Editing a nanobody against a winged helix-turn-helix protein

The target was a winged helix-turn-helix domain-containing protein from Thermoplasmata, possibly a single domain of it.

Target sequence: MKKKGKTFVLGNTNLTEEVGTNAGKIWKTLNIWGELDLPNLAKLADLNDKELFTALGWLAREDKVESDPSLRKWRLK

Starting nanobody, numbered sequentially rather than by an antibody scheme: QVQLVESGGGSVQPGGSLRLSCVVSGYTYSIRKMGWFRQVPGKGLEWVSGINVRDGSTYYADSVKGRFTISQDNAKNTVYLQMNSLKPEDTAMYYCAAKATYYGYWSSEMYWGKGTQVTVSS

Folding the sequences together gives this model.
């Protein structure tokens, strides 16, 4: 997060762009490698847990990903 | 079920070359994709190169395109990474990884080797 003067930049642009960029990393990773469990998905996409789960939420909202019943493994639809 | 052993790391001067090998053993029928990753201590894992072992398609990170070549020898269950024109920033621990797909839903697994060190310095 960056602050520019007295504006709250995070809420306008930085968070949305960050989550969208991380979602792109996950999409590319799953496209190349296929179905992955969460530890390996985080590793290959180079994301920490917060970045991973927010970006998975983004992709899930767009109906781009699916998971097994235990929410442990993920793949592109 | 799958074991990966890397070799070929070492020290080399800038501009030099090294060839890494990754020997796969165990239940190799299930392997569909393999690749190389690298890590500098204190940094995240960086993808380097990948190969679809069924159709031979190869993939490279932009930072290594034109310098590194991934290849396979299926008779030896081995994947190679030829690294040419090495730079100090290529210094890292290099890991081999394999993606196996078994029968059934949600059956894929990822396996990792122990790594081999590559050091590029004067």
């Amino acid at each position: 997060m960056k602050k520019k003067g007295k504006t709250f930049v995070l809420g306008n642009t930085n968070l949305t762009e960050e989550v969208g960029t991380n979602a792109g990393k996950i999409w590319k990773t799953l496209n190349i490698w296929g179905e992955l469990d969460l530890p390996n998905l985080a590793k290959l996409a180079d994301l920490n847990d917060k970045e991973l789960f927010t970006a998975l939420g983004w992709l899930a909202r767009e109906d781009k990903v699916e998971s097994d019943p235990s929410l442990r493994k993920w793949r592109l639809k | 079920q799958v074991q990966l052993v890397e070799s070929g790391g070492g020290s080399v001067q800038p501009g030099g070359s090294l060839r890494l090998s990754c020997v796969v053993s165990g239940y190799t029928y299930s392997i569909r994709k393999m690749g190389w990753f690298r890590q500098v201590p204190g940094k995240g894992l960086e993808w380097v190169s990948g190969i679809n072992v069924r159709d031979g398609s190869t993939y490279y990170a932009d930072s290594v395109k034109g310098r590194f070549t991934i290849s396979q020898d299926n008779a030896k269950n081995t994947v190679y990474l030829q690294m040419n024109s090495l730079k100090p920033e290529d210094t890292a621990m290099y890991y081999c990884a394999a993606k196996a797909t078994y029968y059934g839903y949600w059956s894929s697994e990822m396996y990792w080797g122990k790594g081999t060190q590559v050091t590029v310095s004067s």

All structures and outcomes here were computed predictions, with no affinity ever measured.

1. The first round made Ala97→Leu + Lys99→Ile in the binder's CDR3. Ala97 had no steady contact, while Lys99 hydrogen-bonded to the backbone of target Trp33 and Glu35 and lay against Trp33 and Leu36. In predicted binding, the pair made the binder far superior to the start, and it became the running best. Both new side chains rested on target Trp33, with Leu97 also reaching Leu44. Binder Trp47 gained contact with target Lys28 and Trp33, and binder Tyr59 with target Ile32. Covering this hydrophobic patch probably outweighed the lost hydrogen bonds, though the round could not apportion credit.

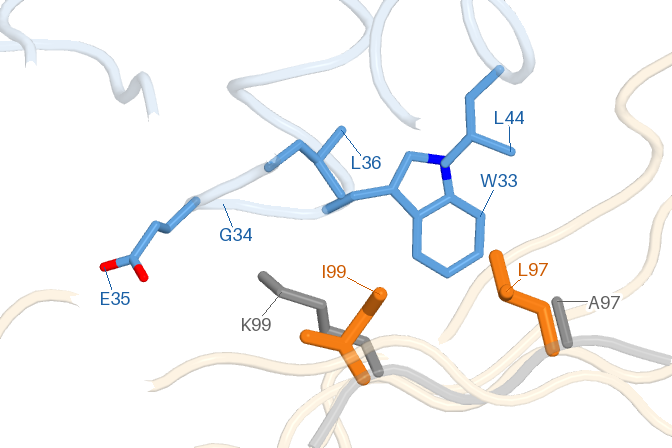
Ala97→Leu + Lys99→Ile near target Trp33, Glu35, Leu36 and Leu44, with old side chains gray, new ones orange and target residues blue. Dashes in these pictures mark polar contacts in a single prediction; the text follows the consensus of the predictions, so the two can differ.

2. Tyr105→Arg changed a CDR3 residue with no steady hold on the target. Carrying it, the modelled complex appeared more stable than the running best, and the edit was kept. Arg105 made no steady contact either, so the contacts did not explain the gain.

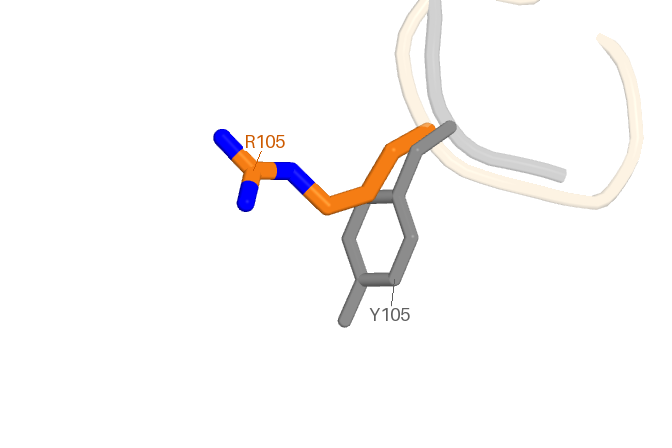
Tyr105→Arg, with no target residue close enough to draw.

3. Ser107→Ala altered a CDR3 residue whose backbone hydrogen-bonded to target Glu35. The substitution reduced predicted affinity and was dropped. That bond survived, but binder Glu109 lost its salt bridge with target Lys73. The serine hydroxyl may have helped shape the loop.

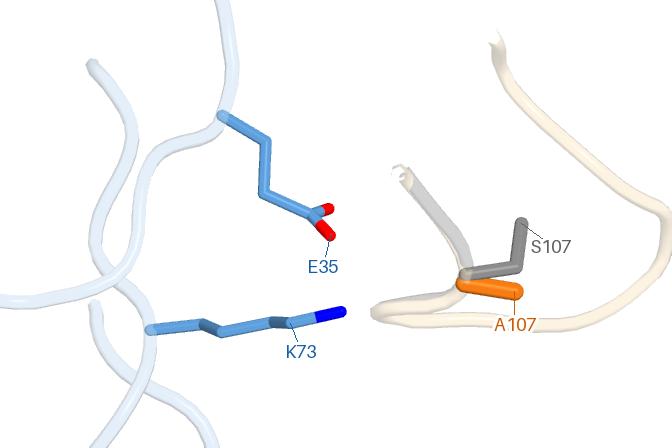
Ser107→Ala beside target Glu35 and Lys73.

4. Gly35→Leu + Trp106→His came next. Gly35, in CDR1, only grazed target Trp33. Trp106, in CDR3, lay against target Glu35, Glu66, Ser67, Asp68, Lys73, Trp74 and Arg75, and its backbone hydrogen-bonded to Lys73. With both swapped in, the design ended up a far weaker predicted binder and was discarded. No reliable pose emerged. Crowding at position 35, a smaller ring at 106, or both could have been responsible.

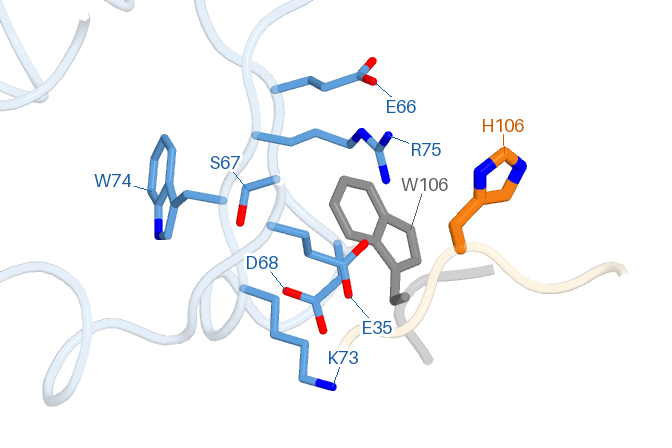
Trp106→His, overlaid on the earlier design's pose, with target Glu35, Glu66 to Asp68 and Lys73 to Arg75.

5. Tyr59→Phe removed the hydroxyl from a CDR2 ring resting on target Ile32. The modelled complex suggested essentially unchanged binding, and the running best kept tyrosine. Phe59 still met Ile32, so the ring apparently sufficed for this nonpolar contact.

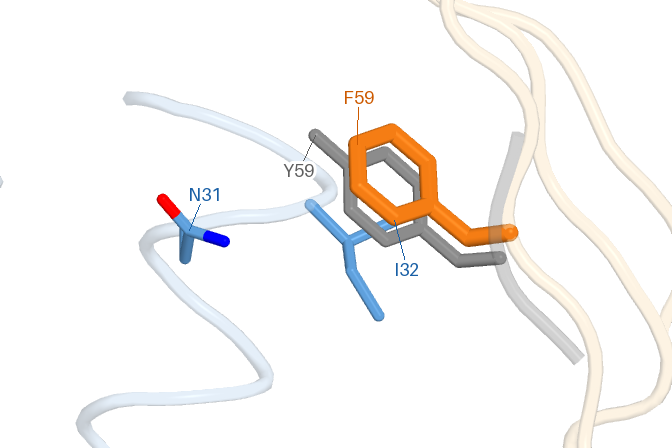
Tyr59→Phe beside target Asn31 and Ile32.

6. Ile99→Lys restored the original residue where isoleucine had leaned on target Trp33, leaving binder Leu97 in place. Predicted binding was far lower, and Ile99 stayed. The lysine recovered its hydrogen bonds to the backbone of target Trp33 and Glu35, but binder Trp47 left target Lys28 and binder Met110 left target Leu44. This isolated Ile99 as a contributor, probably because partly burying a charge cost more than those bonds repaid.

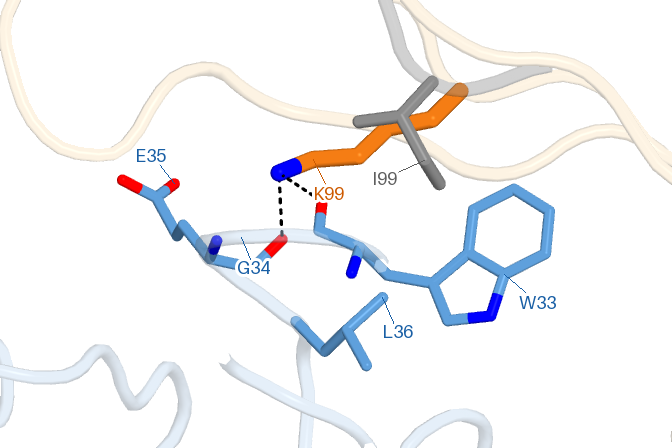
Ile99→Lys near target Trp33, Gly34, Glu35 and Leu36.

7. Ser108→Asp changed a CDR3 residue that sat against target Glu35 and bonded through its backbone to Glu35 and Lys73. The edit presumably made the binder far inferior to the running best in predicted binding, and was rejected. The complex could not be placed with confidence. A carboxylate beside Glu35 might have been repelled, though losing serine itself could also have mattered.

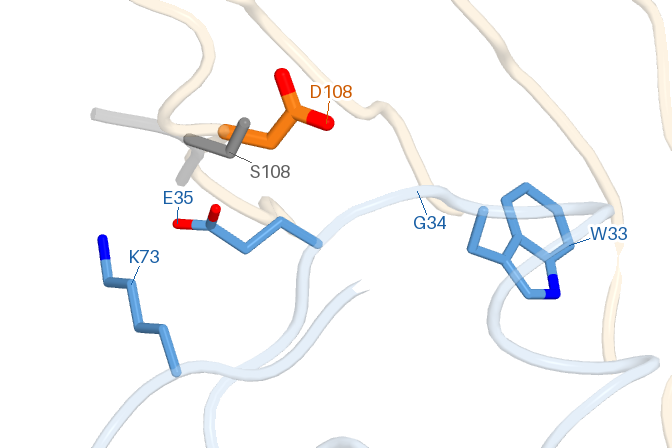
Ser108→Asp near target Trp33, Gly34, Glu35 and Lys73.

8. Gly35→Phe put a ring where the binder's glycine had just brushed target Trp33. With it, the predicted complex appeared far less stable, so glycine remained. There was no dependable pose to inspect. The position probably lacked room for a bulky side chain, which would also fit the leucine in round 4.

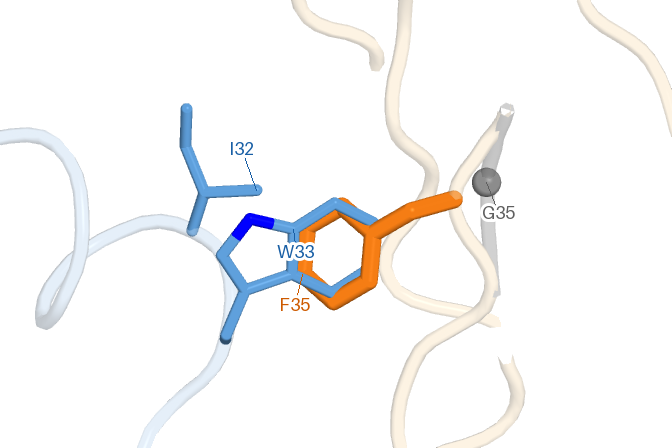
Gly35→Phe, overlaid on the earlier design's pose, beside target Ile32 and Trp33.

9. Ile99→Leu exchanged the binder residue on target Trp33 for its isomer. This reduced predicted affinity, though less than lysine had, and was not adopted. Leu99 still touched Trp33, but binder Trp47, Tyr59 and Met110 lost target Lys28, Ile32 and Leu44, respectively, despite new contacts elsewhere. Shape seemed to matter alongside hydrophobicity, with isoleucine's branching perhaps seating the surrounding residues better.

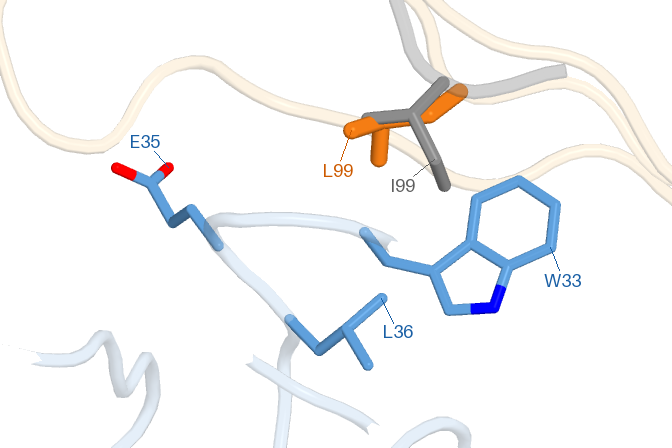
Ile99→Leu near target Trp33, Glu35 and Leu36.

10. Ser108→Gly removed the binder side chain lying against target Glu35. The result was a far weaker predicted binder, which was set aside. No credible pose remained. Since glycine adds neither charge nor bulk, serine itself seemed important, perhaps for steadying the backbone that bonded to target Glu35 and Lys73.

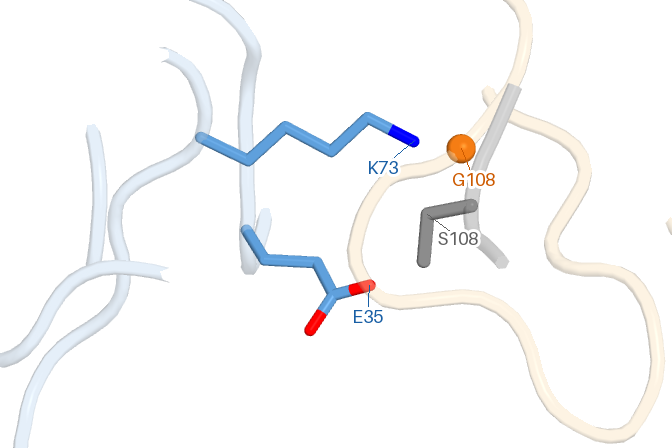
Ser108→Gly beside target Glu35 and Lys73.

11. Tyr59→Pro + Trp106→Asp replaced the binder's ring on target Ile32 and its broad contact with the target strands around Glu66 and Lys73. Modelling suggested much looser binding, and neither edit was kept. The pose was too uncertain to read. Proline could have distorted the binder's strand, and aspartate would have brought negative charge toward target Glu35, Glu66 and Asp68, but the effects could not be separated.

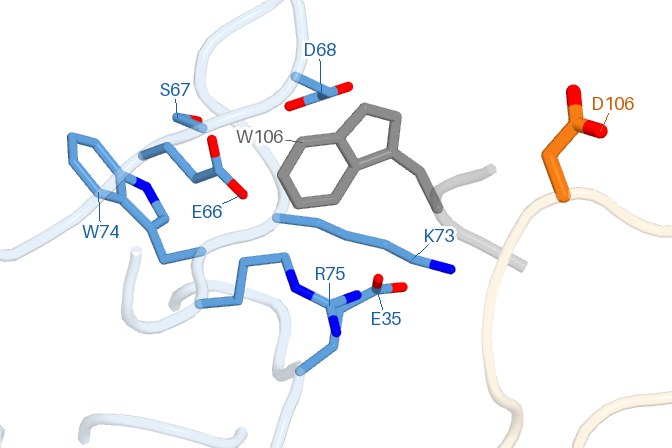
Trp106→Asp, overlaid on the earlier design's pose, with target Glu35, Glu66 to Asp68 and Lys73 to Arg75.

12. Leu97→Ala + Ile99→Lys reverted the binder residues that together covered target Trp33 and Leu44. Computed binding was far lower, and the running best stood. Ala97 had no steady contact, Lys99 resumed its bonds to the target backbone, and binder Trp47 and Tyr59 both lost target Ile32. This supported hydrophobic packing here, but the lysine alone had already caused a large drop, leaving Leu97's share unresolved.

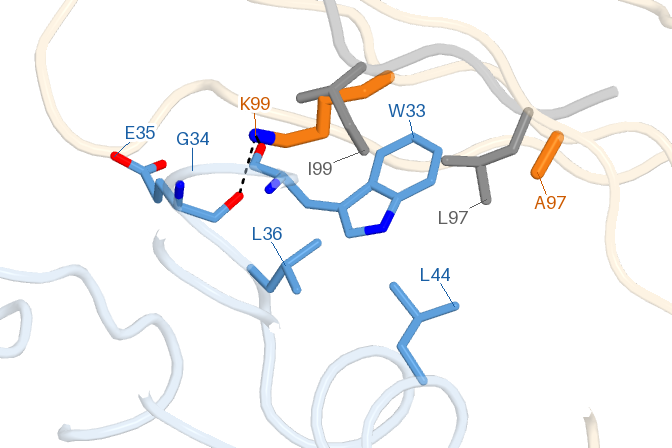
Leu97→Ala + Ile99→Lys near target Trp33, Glu35, Leu36 and Leu44.

13. Trp106→Ile changed, on its own, the binder residue spanning target Glu35 and the strands around Glu66 and Lys73. It left the binder far inferior in predicted binding and was discarded. No trustworthy pose was found. Hydrophobicity alone seemed insufficient, as a compact side chain could hardly cover the surface that the flat indole had.

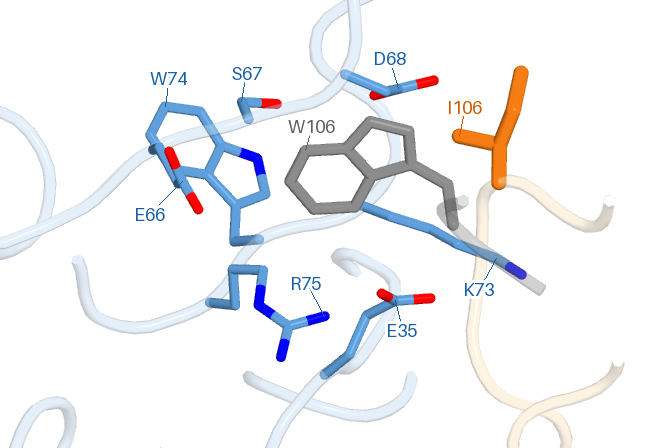
Trp106→Ile, overlaid on the earlier design's pose, with target Glu35, Glu66 to Asp68 and Lys73 to Arg75.

14. Trp106→Tyr placed a different aromatic residue against that same stretch of target. The modelled complex appeared far less stable, and tryptophan was retained. Again the pose was unreliable. The site probably needed the size and shape of tryptophan's fused rings, consistent with every replacement tried there.

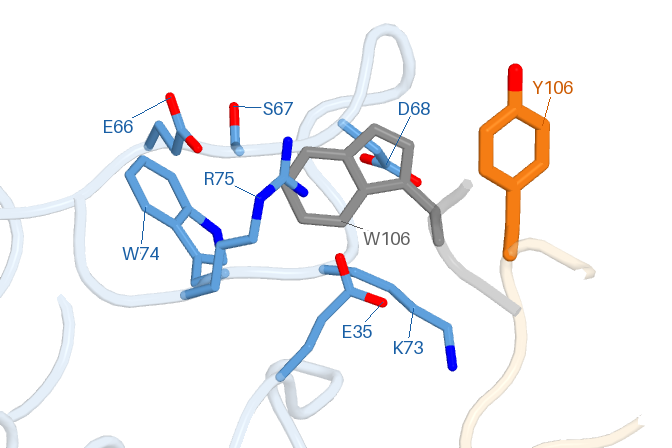
Trp106→Tyr with target Glu35, Glu66 to Asp68 and Lys73 to Arg75.

15. Leu97→Tyr enlarged the binder residue touching target Trp33 and Leu44. The substitution sharply reduced predicted affinity and was dropped. No convincing pose formed. A rigid ring with a polar tip may have overfilled a space that leucine fitted and alanine had left unfilled.

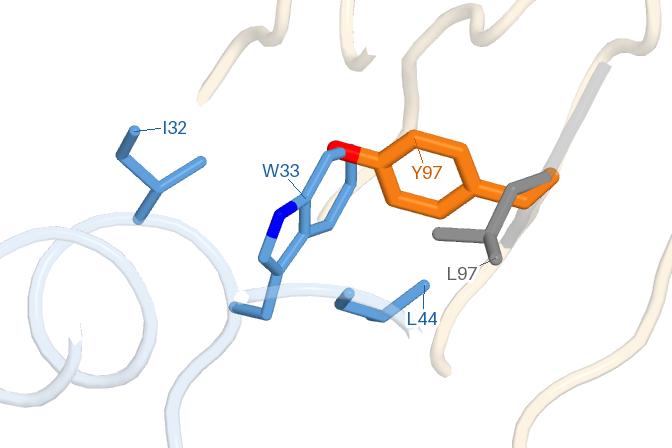
Leu97→Tyr, overlaid on the earlier design's pose, near target Ile32, Trp33 and Leu44.

16. Lys33→Ser shortened a CDR1 residue that hydrogen-bonded to the backbone of target Ile32 and lay against target Trp33. With serine swapped in, the design ended up a stronger predicted binder and became the running best. Ser33 preserved both interactions. Binder Arg32 gained a hydrogen bond to the backbone of target Ile32, and binder Ser108 added bonds to target Glu35, including its backbone. The smaller, uncharged residue may have let the loops settle closer.

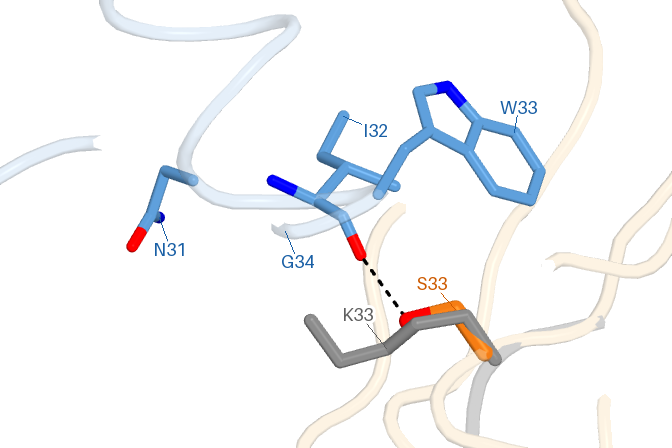
Lys33→Ser beside target Asn31, Ile32, Trp33 and Gly34.

17. Ser108→Ala removed the binder hydroxyl that now hydrogen-bonded to target Glu35. The model suggested much looser binding than the running best, so serine stayed. The pose became uncertain. Because alanine is close to serine in size, this pointed to the hydroxyl as the important feature.

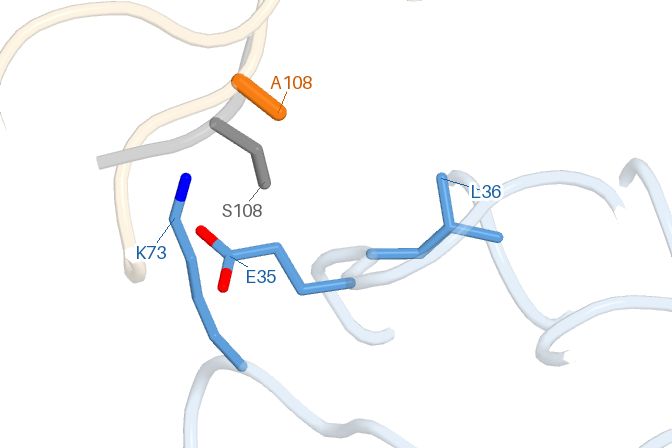
Ser108→Ala near target Glu35, Leu36 and Lys73.

18. Ser108→Arg put a long, positive side chain at the binder position bonded to target Glu35 and Lys73. Predicted binding was far lower, and the edit was rejected. No well-defined pose resulted, despite the opposite charge on Glu35. Taken with aspartate, glycine and alanine, this suggested a snug site suited to a small, neutral hydrogen-bonding group.

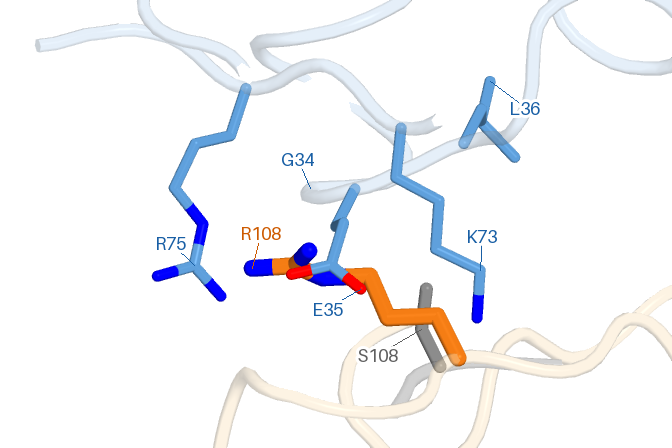
Ser108→Arg, overlaid on the earlier design's pose, near target Glu35, Leu36, Lys73 and Arg75.

The best design overall came from round 16 and carried Lys33→Ser + Ala97→Leu + Lys99→Ile + Tyr105→Arg. Its modelled interface was confident, and its predicted binding far exceeded the start's.

Final sequence: QVQLVESGGGSVQPGGSLRLSCVVSGYTYSIRSMGWFRQVPGKGLEWVSGINVRDGSTYYADSVKGRFTISQDNAKNTVYLQMNSLKPEDTAMYYCLAIATYYGRWSSEMYWGKGTQVTVSS

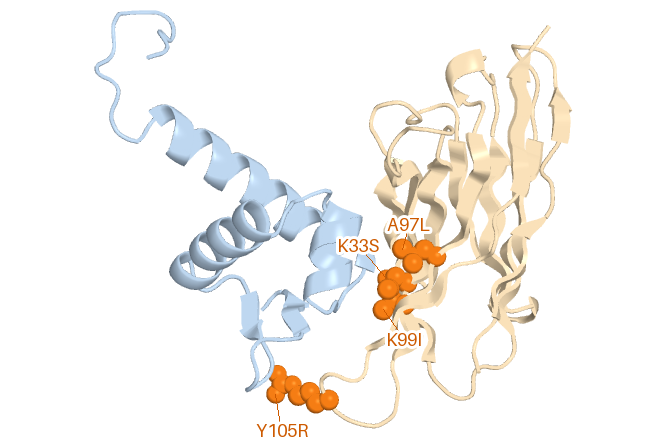
The whole final complex, with the target pale blue, the binder pale orange and side chains that differ from the start as orange spheres.

The predictions favored a binder that covered the target's hydrophobic Ile32, Trp33, Leu36 and Leu44 with well-fitting nonpolar side chains: isoleucine at 99, leucine at 97 and an aromatic ring at 59, supported by framework Phe37 and Trp47. At the target's Glu35 and neighboring strands, they favored binder Trp106 for broad contact and Ser108 for close hydrogen bonding, with Ser107 possibly supporting the loop. Serine was preferred to lysine at binder position 33. Arginine was preferred to tyrosine at 105, and in the final model it formed a salt bridge with target Glu66, although it also lay near the like-charged Arg75. The changes to avoid, by these predictions, were bulk at binder position 35, tyrosine at 97, lysine or even leucine at 99, alanine at 107, and every tested replacement of Trp106 or Ser108.